Mutating a nanobody against a Tardiphaga GYD domain-containing protein

The target is a GYD domain-containing protein from an unclassified Tardiphaga: MLPAFNEQLAIQAKLNMLLGAEAYDALFLGFECGVIFEDVVHVYVPSADAAIAISIAYPKQVAQAVAGVMKLPISDVHVLPRNYSDV

The starting nanobody, numbered sequentially along the chain: QVQLVESGGGLVQAGGSLRLSCAASGSIGSIGVAGWYRQAPGKQRDFLAVILTDGRADYADSVKGRFTISRDNAKNTAYLQMNSLKVEDTAVYYCAASLSGSLFHIYWGQGTQVTVSS

The predicted pose of the binder on its target:
């Protein structure tokens, strides 16, 4: 399952509401929700530091925002940097 | 083998202060993004603070203004300064961090007990 454009905007808006503008602007600028498979969502941000920080700080809020907009259960969140395909 | 080791926990009276430290053992790399969580018995794990490699920090609302996260790159250590402690701050405190050279792996410490008495 891949969110449509207006679902992407709704997820971003819900994250902004859950976290507040300061936290959202610090870590979530450029956020994009990727595929949802077997209750796991992959989400992307441009910065590796931000991806790690979100994984530490806000995995529950990401799960809550995605689950609420997509009407799907989310049990795990993988936060990845955009354009970082190698390990 | 890399481990994060927390220190600085203990017993403190309400209104008091503690500084927690988080250091990487094994010398495998520099601490990158670092953060602190806590968990009290029977409660969910709470996020407290995170600091990025450029020094930007963010805090949970429940501790904003009382807790300060910082880093000392020369000592490869992250800190959590906790002021104006309350009984509700009683928990095991965990640090988490990435290390340079270990892409997207987050290391966790074993935790340190903080007990705030009234």
């Amino acid at each position: 399952m891949l969110p449509a454009f207006n679902e992407q905007l709704a997820i971003q808006a819900k994250l902004n509401m859950l976290l507040g503008a300061e936290a959202y602007d610090a870590l979530f600028l450029g956020f994009e929700c990727g595929v949802i498979f077997e209750d796991v969502v992959h989400v992307y941000v441009p910065s590796a530091d931000a991806a790690i920080a979100i994984s530490i700080a806000y995995p529950k809020q990401v799960a809550q925002a995605v689950a609420g907009v997509m009407k799907l259960p989310i049990s795990d969140v993988h936060v990845l940097p955009r354009n970082y395909s190698d390990v | 083998q890399v481990q994060l080791v927390e220190s600085g926990g203990g017993l403190v009276q309400a209104g008091g202060s503690l500084r927690l430290s988080c250091a990487a053992s094994g010398s495998i790399g520099s601490i990158g993004v670092a953060g602190w969580y806590r968990q009290a018995p029977g409660k969910q794990r709470d996020f407290l603070a995170v600091i990025l490699t450029d020094g930007r920090a963010d805090y949970a609302d429940s501790v904003k203004g009382r807790f300060t996260i910082s880093r000392d790159n020369a000592k490869n250590t992250a800190y959590l300064q906790m002021n104006s402690l309350k009984v509700e701050d009683t928990a095991v405190y965990y640090c988490a961090a990435s290390l340079s050279g270990s892409l997207f792996h987050i290391y966790w410490g074993q935790g340190t007990q903080v007990t705030v008495s009234s």

All structures and binding effects here are computed, not measured, and may be mistaken.

Trial 1. Introduce V33Y/T53N/D58I/S98V and what you get is a predicted decline in binding. The mutations span all three CDRs, making positions 33 and 98 bulkier and removing a charge at 58. Neither the starting design nor this variant settles into a reliable pose, so there are no contacts to explain the drop. The starting design remains the reference.

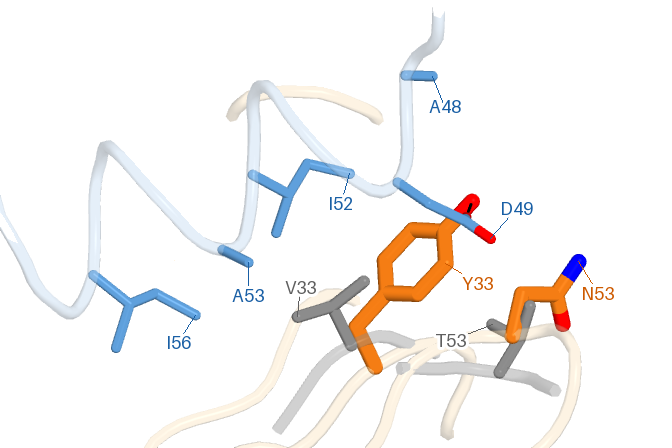
V33Y and T53N near target A48, D49, I52, A53 and I56, with old side chains in gray, new ones in orange and target residues in blue. In every panel, a dashed line is a polar contact in that particular model; the text goes by what most predictions agree on, which may be fewer bonds.

Trial 2. After G55D, the binder is expected to show a gain in affinity over the reference. The complex now has a defined pose, yet the new aspartate in CDR2 makes no lasting contact with the target. Replacing glycine may restrict the loop in a useful way, but the contacts themselves don't explain the gain. G55D is carried forward as the new reference.

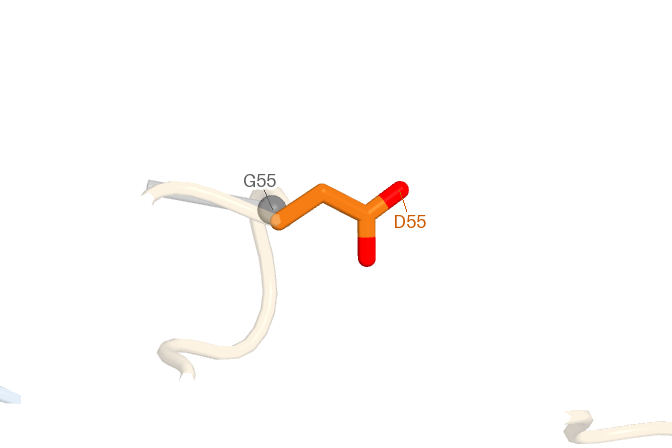
G55D, with no target residue close enough to be drawn.

Trial 3. Predicted binding after S98A is weaker. In the reference, S98 in CDR3 rests against target I52, and with alanine the binder can no longer be placed reliably. Only a hydroxyl has been removed, so that group probably matters, either by filling space beside the isoleucine or by supporting the loop's shape. Serine stays.

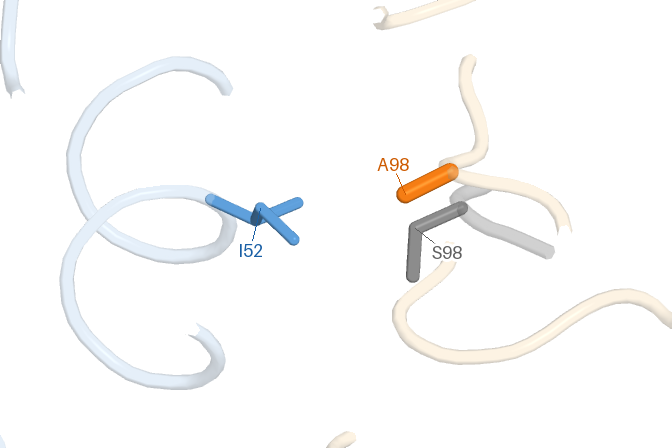
S98A beside target I52.

Trial 4. Once V33Q/V50F/L52V/D58E is introduced, the nanobody becomes a much weaker binder in the prediction. In the reference, V33 in CDR1 lies against target D49, I52 and A53. In CDR2, V50 meets target A53, L52 meets target L27, and D58 hydrogen bonds to target Y58. The variant has no dependable pose. A polar glutamine, a large ring and a shortened aliphatic side chain could each upset this largely nonpolar patch, and their effects can't be separated. None of the mutations is kept.

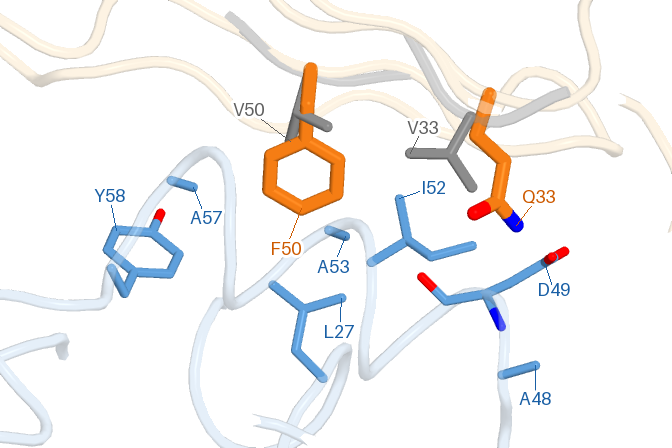
V33Q and V50F laid onto the earlier design's pose, near target L27, D49, I52, A53, A57 and Y58.

Trial 5. Under the S98P variant, interaction with the target is predicted to be strongly disfavoured. The serine's contact with target I52 gives way to an uncertain pose. Proline lacks the hydroxyl, as alanine does, and also removes a backbone NH and constrains the chain, which may be why the penalty is larger. The reference is unchanged.

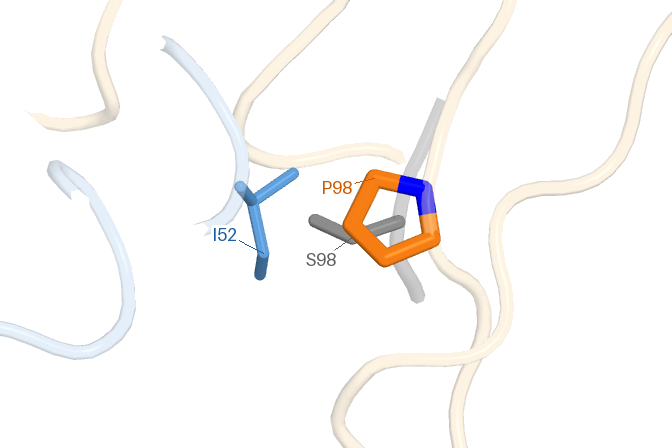
S98P laid onto the earlier design's pose, beside target I52.

Trial 6. Next to the reference, the V33I/R56K/S98T/L103P variant is modelled to bind far worse. Beforehand, R56 in CDR2 only grazes target A26 and L103 in CDR3 has no stable contact, while V33 and S98 both lean on target I52. Afterwards there is no trustworthy pose. Adding a carbon to both of those side chains might crowd the isoleucine, though the other mutations could contribute too. The set is dropped.

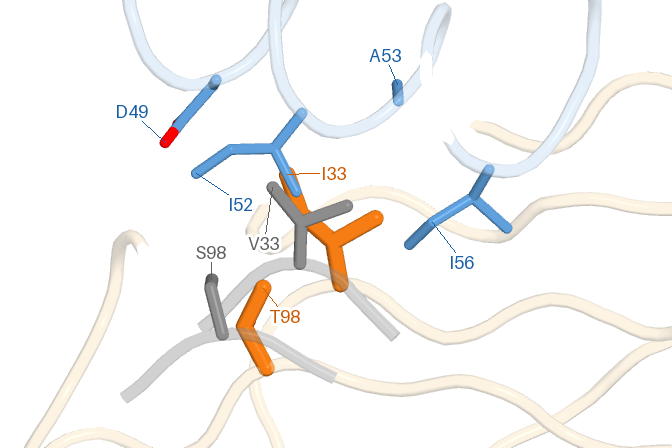
V33I and S98T near target D49, I52, A53 and I56.

Trial 7. Introduce D58V/S102Y/H105Y and you get a large improvement in predicted binding. Position 58 gives up its hydrogen bond to target Y58, and the valine instead nestles against target A23 and L27. Elsewhere, binder R56 gains a hydrogen bond to the backbone of target A26, and framework K64 forms a salt bridge with target E22. CDR3 positions 102 and 105 make no persistent contact before or after. A nonpolar side chain plausibly suits an alanine and leucine surface better than a carboxylate does, but the valine isn't tested alone and the tyrosines may help indirectly. All three mutations enter the reference.

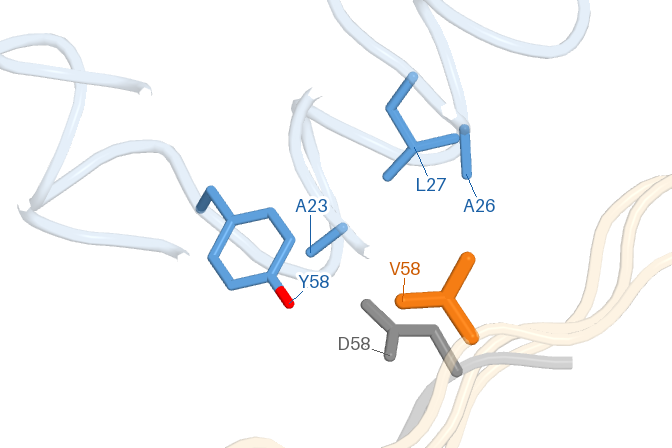
D58V with target A23, A26, L27 and Y58.

Trial 8. After G29D/D54N/L103P/F104Y, the binder shows a computed gain in affinity over the reference. Position 29 in CDR1 stays out of contact, and position 54 in CDR2 still just brushes target D49. In CDR3, L103 has come to rest on target Y84, whereas proline there only skims target A48 and I52. Y104 keeps the phenylalanine's contacts with target A48 and P81. Binder R56 loses its hydrogen bond to target A26 and simply lies against that residue. These contacts offer no clear explanation, although D54N may relieve repulsion from target D49 and proline may stiffen CDR3. The whole set is carried forward.

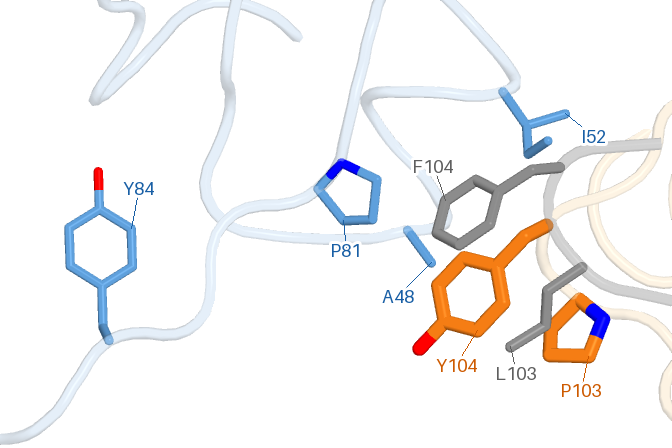
F104Y and L103P with target A48, I52, P81 and Y84.

Trial 9. Binding after V33S/L52Y/Y105H is expected to be much weaker. In the reference, V33 covers target D49, I52 and A53, L52 sits against target L27 and D49, and Y105 now lightly touches target I52. The variant can't be positioned with confidence. Serine offers less nonpolar surface than valine, and tyrosine needs more room than leucine, so either could spoil the fit. The return to histidine at 105 can't be judged separately. The reference stands.

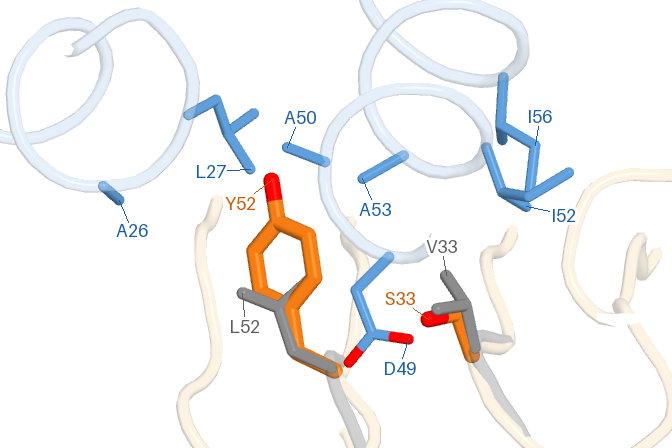
L52Y and V33S laid onto the earlier design's pose, near target L27, D49, I52 and A53.

Trial 10. Once V33N is introduced, the nanobody is predicted to become a far weaker binder. This mutation alone is enough to leave the pose unresolved. Valine presents a compact, branched hydrocarbon to the target helix at D49, I52 and A53. Asparagine is not much different in size, but its amide probably pays to shed water without finding good partners there. This also makes position 33 a reasonable suspect in the earlier combinations that alter it. Valine is retained.

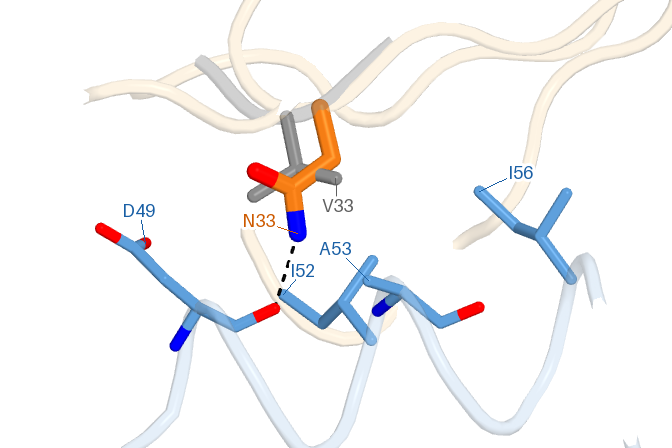
V33N with target D49, I52, A53 and I56.

Trial 11. Under the Y104I variant, the modelled interaction is essentially unaffected. Tyrosine lies against target A48 and P81, while isoleucine keeps P81 and trades A48 for target Y84. This part of the site seems to accept either a ring or a sizeable aliphatic group, with no particular need for the tyrosine hydroxyl. With no clear gain, the reference keeps Y104.

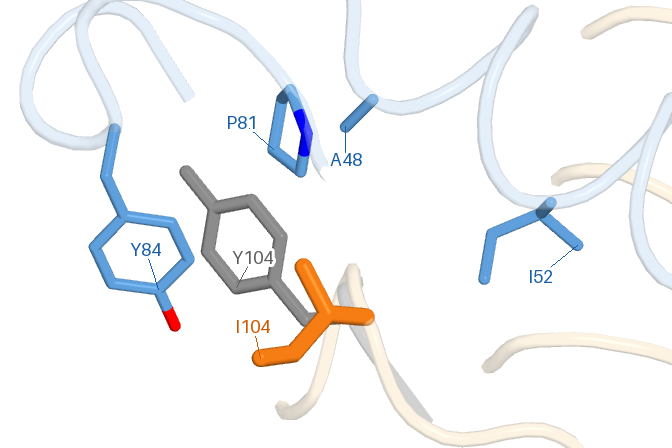
Y104I with target A48, I52, P81 and Y84.

Trial 12. Compared with the reference, the V33H/L52F/I106F variant is computed to bind much worse. I106 in CDR3 normally fits against target I52 and I56, complementing the contacts of V33 with the same helix and of binder L52 with target L27 and D49. With rings at all three positions, no convincing pose emerges. Crowding is a plausible cause, as is the polarity of histidine at 33. Nothing is carried over.

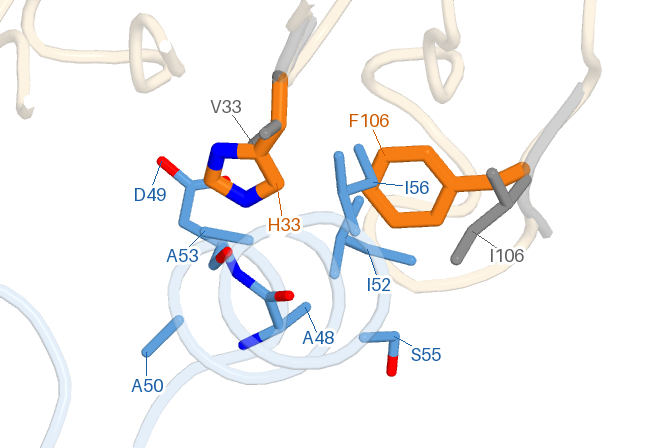
I106F and V33H laid onto the earlier design's pose, near target D49, I52, A53 and I56.

Trial 13. Introduce V50F/R56M/A96L/S98I and the result is a steep decline in predicted binding. In the reference, V50 meets target A53, R56 meets target A26, and the CDR3 residues A96 and S98 meet target I56 and I52, respectively. The variant's placement is uncertain. Every replacement is hydrophobic, so adding grease is evidently not enough. The small residues at 50, 96 and 98 may be what lets the target helix come close, though none is isolated here. The reference holds.

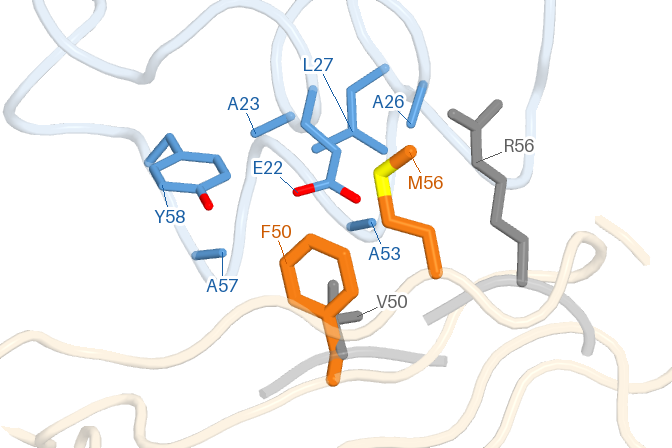
V50F and R56M near target E22, A26, L27, A53, A57 and Y58.

Trial 14. After V33R/L52I/A96F/I106S, the binder is predicted to suffer a large loss in affinity relative to the reference. The original side chains together cover target L27, D49, I52, A53 and I56, and the variant lacks a well-defined pose. Arginine at 33 might look like a partner for target D49, but it also puts a long, charged group beside nonpolar residues. Phenylalanine at 96 may crowd target I56 while serine at 106 withdraws hydrophobic contact from it. The blame can't be divided, and the set is discarded.

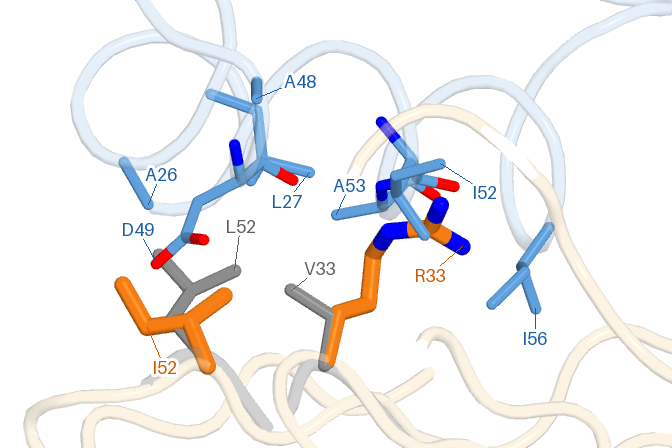
V33R and L52I laid onto the earlier design's pose, near target L27, D49, I52, A53 and I56.

Trial 15. Modelled binding after T53Y/Y104V/I106V is far weaker. Binder T53 in CDR2 sits against target D49 and hydrogen bonds to it through both backbone and side chain. Tyrosine also has a hydroxyl, but holds it much farther out and is unlikely to reproduce that geometry. The valines, meanwhile, shrink the side chains facing target A48 and P81 (position 104) and target I52 and I56 (position 106). Any of these could account for the loss of a reliable pose. The reference remains.

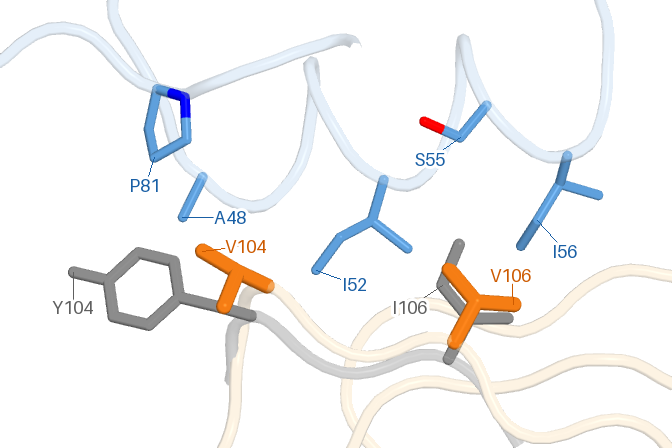
Y104V and I106V near target A48, I52, I56 and P81.

Trial 16. With T53Y/A96W/Y104I introduced, the nanobody is expected to become a much weaker binder. No firm pose remains to show what replaces the old contacts. Since Y104I is about neutral alone, suspicion falls on the other two mutations. T53Y may break the hydrogen bonding to target D49, and A96W puts the largest side chain where a methyl group meets target I56. These mutations are left behind.

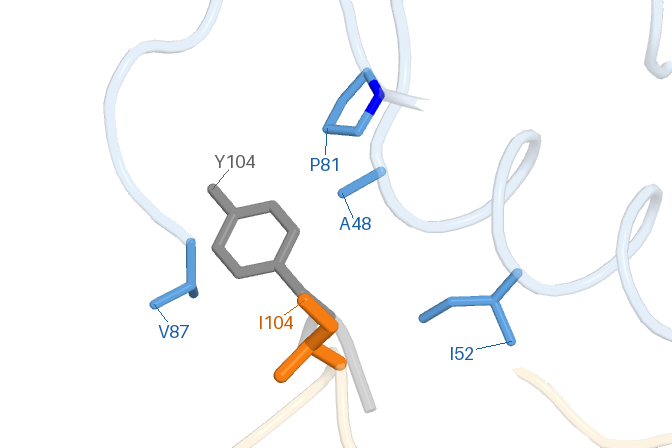
Y104I near target A48, I52, P81 and V87.

Trial 17. Under the L52F/S98T/Y104F variant, interaction with the target is disfavoured in the prediction. The pose survives, with F52 keeping target L27 and D49 and adding target A50 and A53. T98 still meets target I52, and F104 adds target Y84 to A48 and P81. However, V33 loses target A53, V58 shifts from target A23 to A26, and binder D61 comes close to the like-charged target E22. R56 exchanges its packing against target A26 for a hydrogen bond to that residue's backbone. The larger ring at 52 may nudge the binder out of its preferred position, though it isn't tested alone. The extra contacts bring no net benefit, and the variant is not adopted.

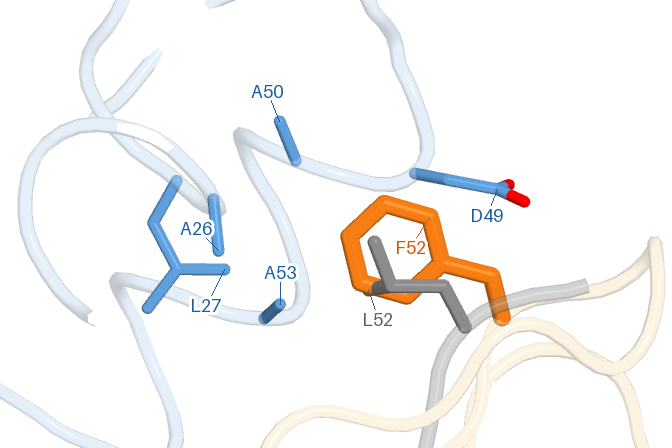
L52F with target A26, L27, D49, A50 and A53.

The best design overall is the one from trial 8, which carries G29D/D54N/G55D/D58V/S102Y/L103P/F104Y/H105Y. It has a confidently modelled interface and is predicted to bind far better than the start.

Its sequence is: QVQLVESGGGLVQAGGSLRLSCAASGSIDSIGVAGWYRQAPGKQRDFLAVILTNDRAVYADSVKGRFTISRDNAKNTAYLQMNSLKVEDTAVYYCAASLSGYPYYIYWGQGTQVTVSS

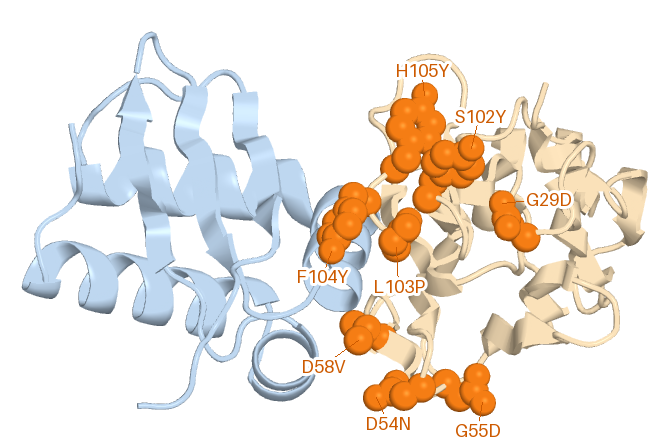
The whole final complex, with the target in pale blue, the binder in pale orange and the side chains that differ from the start as orange spheres.

The predictions favour a close, mostly nonpolar fit along the target helix that carries D49, I52, A53 and I56. On the binder, that means compact valines at 33 and 50, small residues at 96 and 98, and isoleucine at 106. The evidence is most direct for V33 and S98, where single substitutions hurt. Binder L52 and V58 extend the aliphatic surface over target L27, with V58 also reaching A23 and R56 resting on A26. Position 104, by target P81, takes tyrosine or isoleucine about equally well.

The favoured polar contacts are the hydrogen bonds from binder T53 to target D49 and the salt bridge from binder K64 to target E22. The framework contributes further, although no trial mutates it: Q44 hydrogen bonds to target K60, R45 hydrogen bonds to the backbone of target I56, W108 lies against that same isoleucine, and F47 covers target A57 and Y58. D55 is also worth keeping, despite making no steady contact.

The predictions argue against a polar residue at binder position 33 and against alanine or proline at 98. More tentatively, since these changes appear only in combinations, they discourage bulky replacements at 50, 52, 53 and 96, resizing I106, and bringing a negative charge close to target E22.